Target, coatomer subunit epsilon (possibly a single domain): MAASGDVDELFEIRNSFYIGNYQLCINEAQKLHPSSRELAIEKDVYMYRAYTAQGKHRVVLDEVSSSSPSEVQPVRMLADYQQNPSKRDSILKLIEKKLNSSASQRL

Starting binder, a 116-residue nanobody: QVQLQESGGGLVQPGGSLRLSCAASGDRFTFIRKGWYRQSPGKQRELVATITSGGDIYHVYSVKGRFTISRENAKNAWYLQMNSLKPEDTGVYYCHAKLGFLSHSWGQGTQVTVSS

Modelled complex:
């Protein structure tokens, strides 16, 4: 009974994610009710990684908050970066300023 | 606490239509995801459709083009319009809400029977 916990409950989710079938990953993640809290978190982390890979950054930004598990926070940061062209532009402007100004080199 | 109640189930002939409603009541919550699931006798509960907080919609292949999930945020309600019903759509339909990573709510279910 506890030995059945050796079965990889997330196998379909992991497999679909790494072969690039992100929609299947998301669908499987929504159906699964894993046996532990840790697996439930990991399952949802795969789901939001899959949404990010699909370019559906708004889903991630809307559903993952600062109170969500720490495991998903890097995924949210990536989605935020990829969705916000102004943040990209600001980073590029800082890089250009640093290259063209001695003041930026003092940071 | 959040309580979900389905309505709109019933008996319908093949090719017919039904509209399921899910009403949420209880403490004020922001739902991050809403959905519909169904369970046929002797089978596992299966996903039918979802709508994310941002409005992204997914329908499983077997109902795509026939069923439509929608929502009414002001009423904390969501719906499943079921057209072109087939006997294989028979089952108990459950509404579902995700309130957080580990926080889910389910309705008690409403019977949909498609038979001639």
């Amino acid at each position: 009974m506890a030995a059945s916990g050796d079965v990889d409950e997330l196998f379909e989710i992991r497999n679909s994610f790494y072969i690039g079938n992100y929609q299947l990953c998301i669908n499987e993640a929504q159906k699964l009710h894993p046996s532990s809290r840790e697996l439930a978190i990991e399952k949802d982390v795969y789901m939001y990684r899959a949404y990010t890979a699909q370019g559906k950054h708004r889903v991630v930004l809307d559903e993952v908050s600062s109170s969500s598990p720490s495991e998903v926070q890097p995924v949210r940061m990536l989605a935020d970066y990829q969705q916000n062209p102004s943040k990209r532009d600001s980073i590029l402007k800082l890089i250009e300023k640093k290259l063209n100004s001695s003041a930026s080199q003092r940071l | 606490q959040v309580q979900l109640q389905e309505s709109g189930g019933g008996l319908v002939q093949p090719g017919g239509s039904l509209r399921l409603s899910c009403a949420a009541s209880g403490d004020r919550f922001t739902f991050i995801r809403k959905g519909w699931y169904r369970q046929s006798p002797g089978k596992q509960r299966e996903l039918v459709a979802t709508i994310t907080s941002g409005g992204d919609i997914y329908h499983v292949y077997s109902v795509k083009g026939r069923f439509t999930i929608s929502r009414e945020n002001a009423k904390n309600a969501w719906y499943l319009q079921m057209n072109s019903l087939k006997p294989e759509d028979t089952g108990v339909y459950y509404c579902h809400a995700k309130l957080g990573f580990l926080s889910h709510s389910w309705g008690q279910g409403t019977q949909v029977t498609v038979s001639s």

The site was mostly helical, offering the target's polar N27 and Q30, acidic D44, D62 and E63, and hydrophobic M47, Y48, Y51, V59 and V72. Target loops added H33 and the stretch from S65 to P69. Numbering runs sequentially along each chain, without an antibody scheme. Every structure and binding effect described here was predicted by computation, not measured. Each mutant was made from the baseline, the best binder so far, and compared with it.

## Mutant 1: G100R

The binder's G100, in CDR3, had no steady target contact. With arginine there, computed binding went down, and no reliable pose emerged. A bulky side chain may not have suited the loop as it then stood.

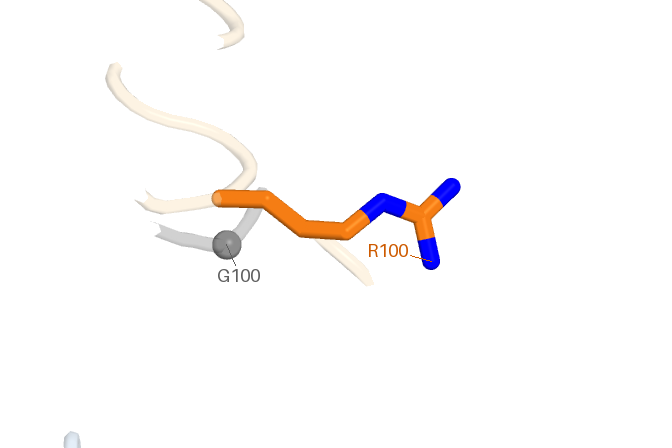
G100R, with no target residue close enough to draw; close-ups show old side chains gray, new ones orange and target residues blue. These views use one predicted model apiece and draw its polar contacts as dashes; the text follows the consensus of the predictions, so the two can differ.

## Mutant 2: T52I+Y58F+K98R

In CDR2, T52 lay against the target's V59 and E63, while Y58 touched Q23 and hydrogen-bonded to N27. In CDR3, K98 formed a salt bridge with the target's D44.

Predicted affinity rose, making this the baseline. I52 kept the V59 contact, F58 rested on N27 without the hydrogen bond, and R98 preserved the bridge. The binder's D56 lost its contacts with the target's K56 and V59. Isoleucine plausibly suited the nonpolar V59, but the three contributions could not be separated.

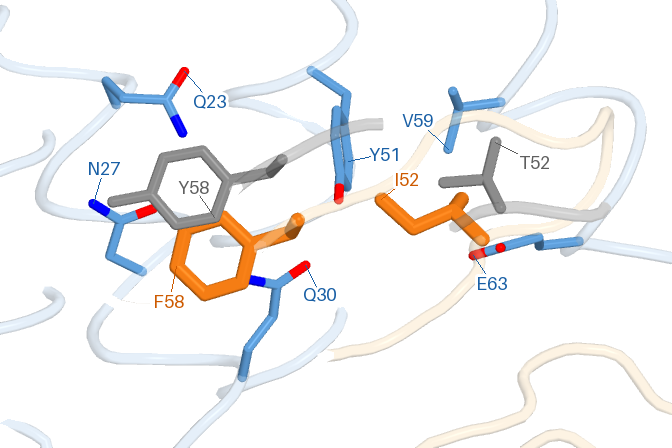
T52I and Y58F with target residues Q23, N27, V59 and E63.

## Mutant 3: F58W+R98G+F101Y

F58 touched the target's N27, R98 paired with D44, and F101 in CDR3 spread across I41, D44, Y48, S68, P69 and V72. The mutant scored far below the baseline and could not be placed confidently. Losing the salt bridge or enlarging either aromatic could have been responsible.

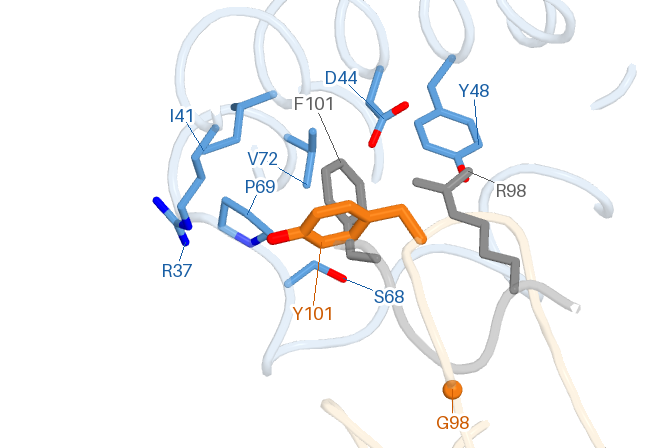
F101Y and R98G with target residues D44, Y48, P69 and V72.

## Mutant 4: I52L+F58V+L102M

I52, F58 and CDR3's L102 met the target's V59, N27 and I41, respectively. The modelled interaction became much weaker, with no dependable pose. All three stayed hydrophobic, suggesting that shape mattered too.

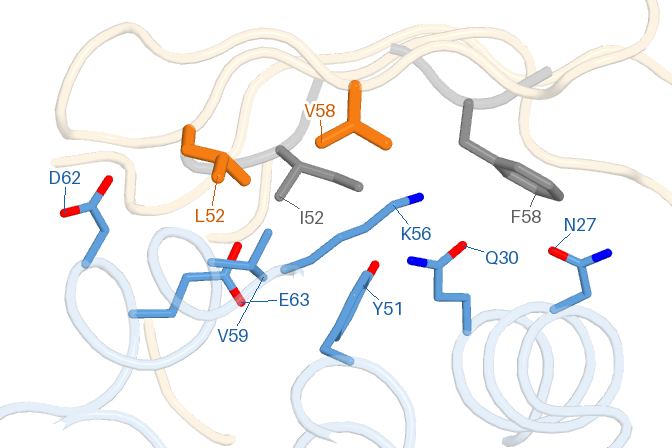
I52L and F58V with target residues N27, Q30 and V59.

## Mutant 5: R33S+I52K+S53A

R33 in CDR1 hydrogen-bonded to the target's Q30 and Y51, lay along M47 and formed a salt bridge with E63. I52 touched V59, and S53 in CDR2 hydrogen-bonded to E63.

Computed binding dropped steeply, leaving the pose uncertain. The mutations removed two side-chain partners of E63 and put a charge at a nonpolar contact, any of which might have hurt.

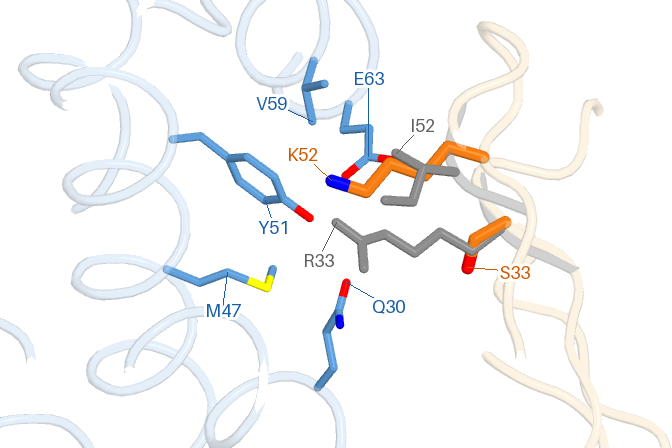
R33S and I52K with target residues Q30, Y51, V59 and E63.

## Mutant 6: F101G

This mutation removed the ring that covered the target's I41, D44, Y48, S68, P69 and V72. Predicted affinity went up, and the mutant became the baseline. G101 only grazed D44, S68 and P69, so its contacts did not explain the gain. Glycine may have relieved crowding or let CDR3 bend more comfortably.

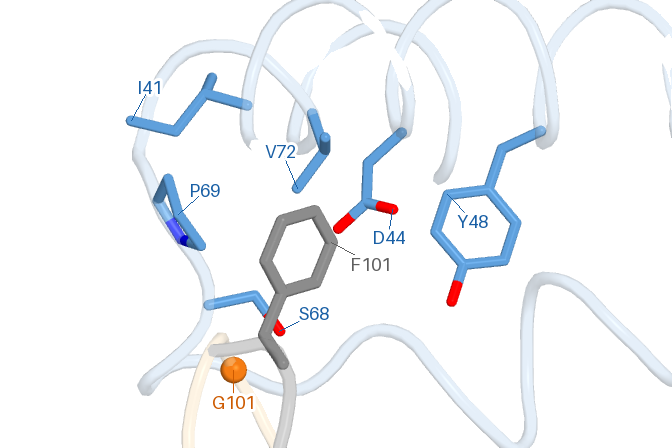
F101G with target residues I41, D44, Y48, S68, P69 and V72.

## Mutant 7: I32N

I32 in CDR1 leaned on the target's E63. Asparagine scored below the baseline, even though it kept that contact and added a hydrogen bond to E63's backbone, while the binder's L102 reached the target's D44, Y48 and V72. The bond may not have repaid the cost of taking a polar group out of water.

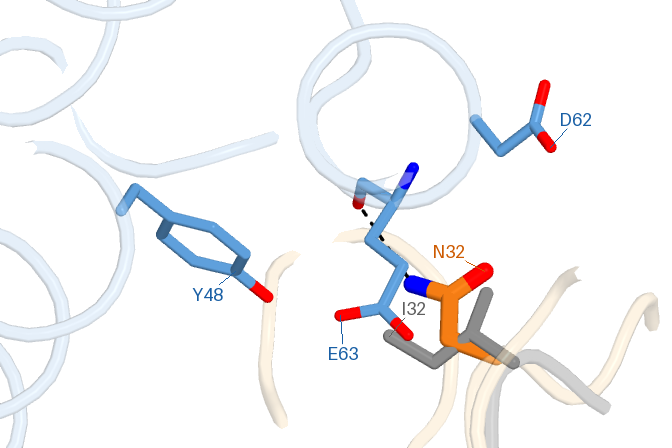
I32N with target residues Y48, D62 and E63.

## Mutant 8: I32T+R98N+L102E

I32 touched the target's E63, R98 bridged to D44, and L102 now sat against R37, A40, I41 and P69. Predicted affinity fell sharply, and no convincing complex formed. Removing a positive charge and adding a negative one probably suited the D44 region poorly.

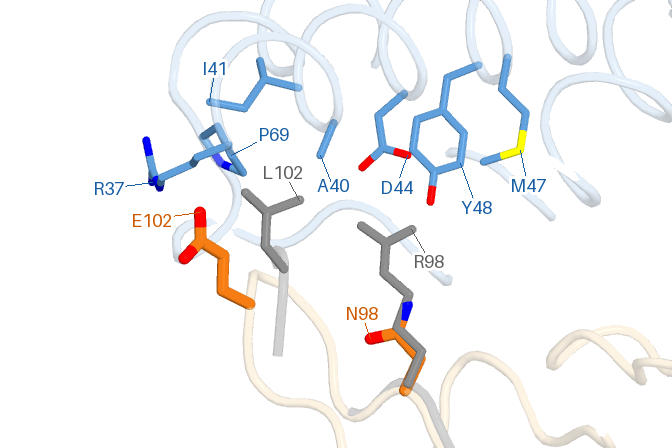
L102E and R98N with target residues R37, I41, D44 and P69.

## Mutant 9: T50N+F58Q+G101H

CDR2's T50 brushed the target's Q30, F58 covered N27 and Q30, and G101 skimmed D44, S68 and P69. Computed binding went far down, with no trustworthy pose. Losing the flat ring at 58 and restoring bulk at 101 were both possible causes.

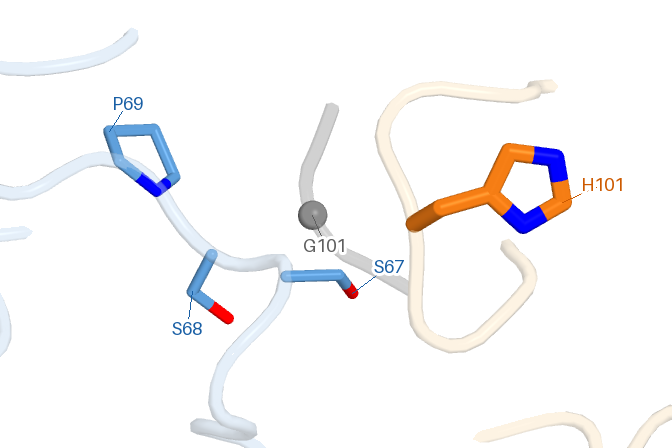
G101H with target residues S67, S68 and P69.

## Mutant 10: I52T

I52, by now against the target's Y51 and V59, was returned to threonine. The modelled interaction weakened. T52 touched only V59, and the binder's S53 lost its hydrogen bonds to the target's E63. Isoleucine apparently filled this spot better and helped hold its neighbour in position.

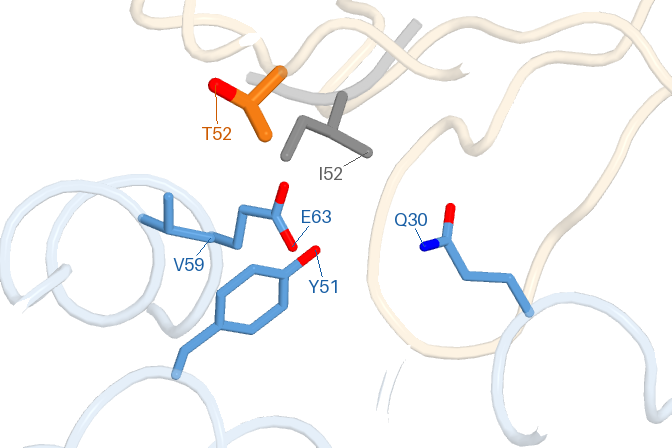
I52T with target residues Y51, V59 and E63.

## Mutant 11: R33Y

R33 linked the target's Q30, M47, Y51 and E63. With tyrosine, the binder scored far below the baseline and had no credible pose. A rigid, neutral ring presumably could not replace arginine's charge and multiple hydrogen-bond donors.

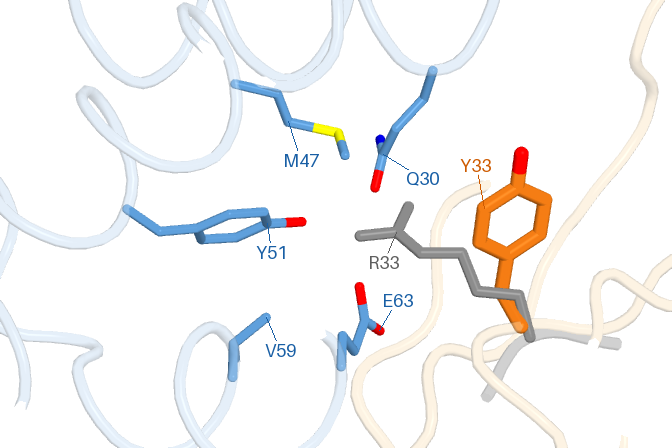
R33Y with target residues Q30, M47, Y51 and E63.

## Mutant 12: R33Q+F58L+G101Y

R33 held that same network, F58 lay on the target's N27 and Q30, and G101 lightly touched D44, S68 and P69. Predicted affinity fell a long way, and the pose was unresolved. Glutamine could not form the E63 salt bridge, though the other mutations may have shared the blame.

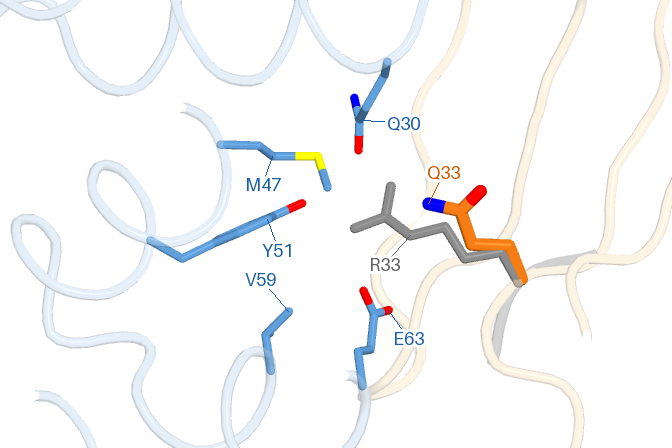
R33Q with target residues Q30, M47, Y51 and E63.

## Mutant 13: I32T+F58N+R98Y

I32 met the target's E63, F58 met N27 and Q30, and R98 paired with D44. The modelled interaction was far weaker, without a reliable placement. Reduced nonpolar contact and the missing charge at 98 were likely contributors.

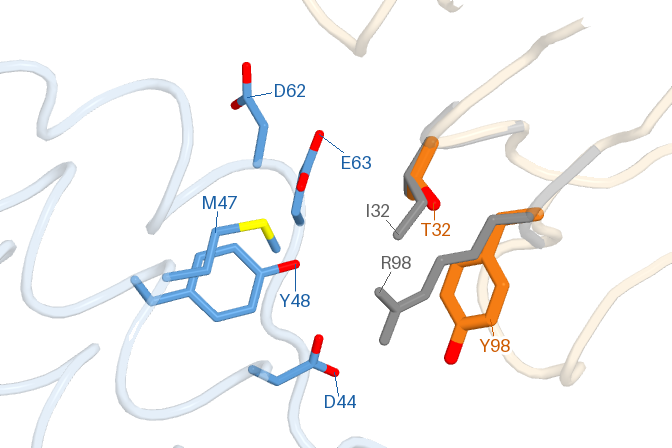
R98Y and I32T with target residues D44, D62 and E63.

## Mutant 14: G100R

G100 still had no steady contact, but the baseline now carried T52I+Y58F+K98R+F101G. This time computed binding went up, and the mutant became the baseline. R100 hydrogen-bonded to the backbone of the target's D62. The binder's G101 gained a backbone hydrogen bond to the target's S67, and L102 reached Y48 and S68.

The glycine at 101 may have supplied room or flexibility missing in mutant 1, although the other intervening mutations could also have mattered.

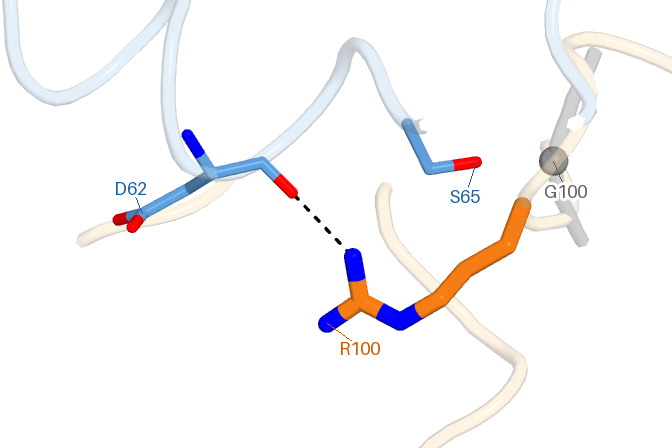
G100R with target residues D62 and S65.

## Mutant 15: G54A

G54 in CDR2 made no lasting contact. Predicted affinity was essentially unchanged with alanine, so the baseline stayed. A54 just reached the target's V59, the binder's L102 gained D44, and its V60 lost the target's K31. The methyl group seemed too peripheral to matter.

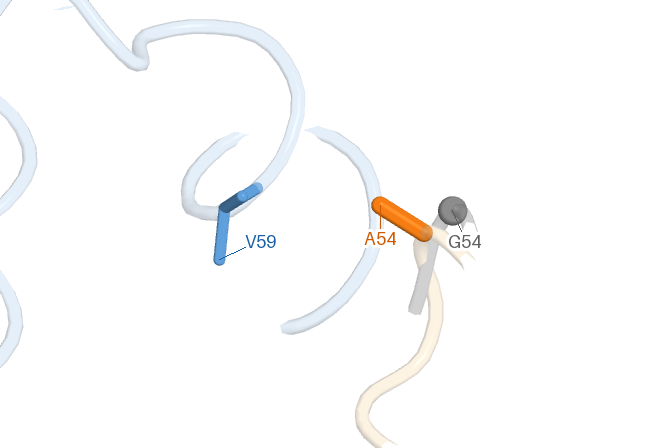
G54A with target residue V59.

## Mutant 16: R28I+F31I+K34M

None of these CDR1 residues touched the target steadily. The mutant scored below the baseline. The replacements made no steady contacts either, and the binder's L102 gained the target's D44, leaving the decline unexplained. Altered loop support or the loss of two positive charges near an acidic site might have contributed.

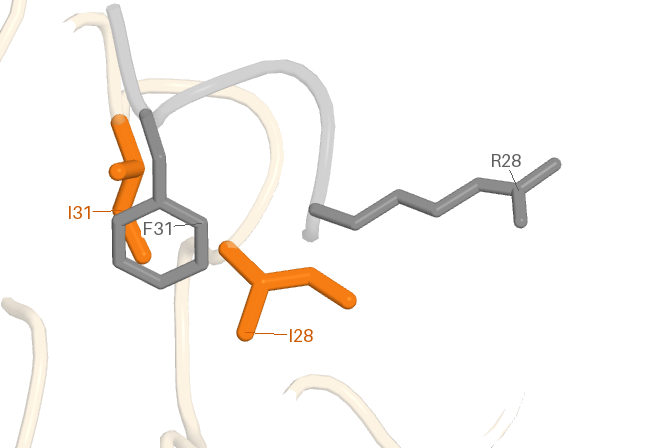
R28I and F31I, with no target residue close enough to draw.

## Mutant 17: F31I

F31, with no steady target contact, was changed alone. Computed binding held about level, and the baseline was kept. I31 also stayed off the target, while L102 again touched the target's D44. This pointed to R28I, K34M or the combination as the source of mutant 16's decline.

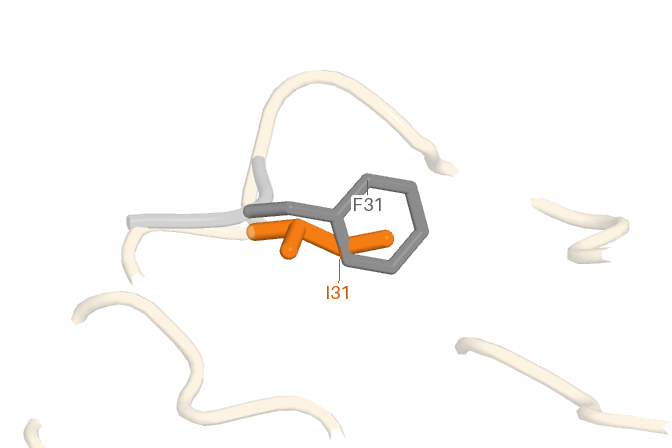
F31I, with no target residue close enough to draw.

## The final design

The best design was mutant 14, carrying T52I+Y58F+K98R+G100R+F101G. Its predicted affinity was far above the starting binder's, with moderate confidence in the interface.

Final sequence: QVQLQESGGGLVQPGGSLRLSCAASGDRFTFIRKGWYRQSPGKQRELVATIISGGDIFHVYSVKGRFTISRENAKNAWYLQMNSLKPEDTGVYYCHARLRGLSHSWGQGTQVTVSS

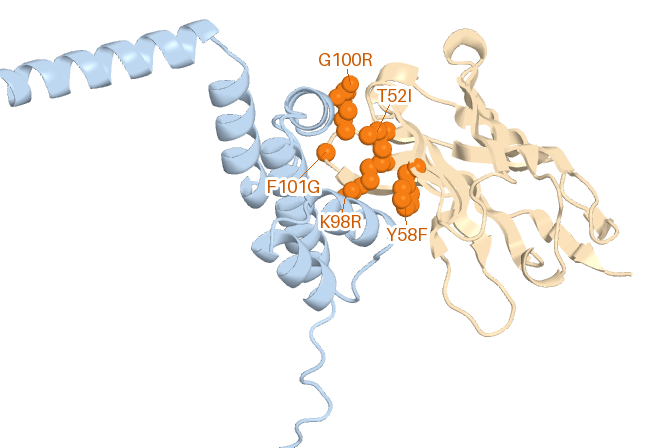
The final complex, with the target pale blue, the binder pale orange and side chains that differ from the start as orange spheres.

## What the target wanted

The predictions favored positive binder residues facing the target's acids. R33 had the clearest support, joining the target's E63, Q30 and Y51, with the binder's S53 also bonding to E63. R98 paired with the target's D44 despite the like charge of K43 nearby. Every mutant that neutralized position 33 or 98 scored far lower, though only R33Y was tested alone.

Around these charges, the models preferred hydrophobic side chains. Isoleucine beat asparagine at 32 and threonine at 52, although I52 was not among the final contacts. F58 covered the target's N27, Q30 and K31, and L102 lay on Y48, S68, P69 and V72; neither was tested singly. The binder's framework added Y37 and W106 against the target's H33, with L47 and V60 against K31.

In CDR3, the predictions favored glycine at 101, with arginine at 100 helping only in the later, G101-bearing background. They argued against losing the salt bridges, making the hydrophobic contacts polar or restoring a ring at 101.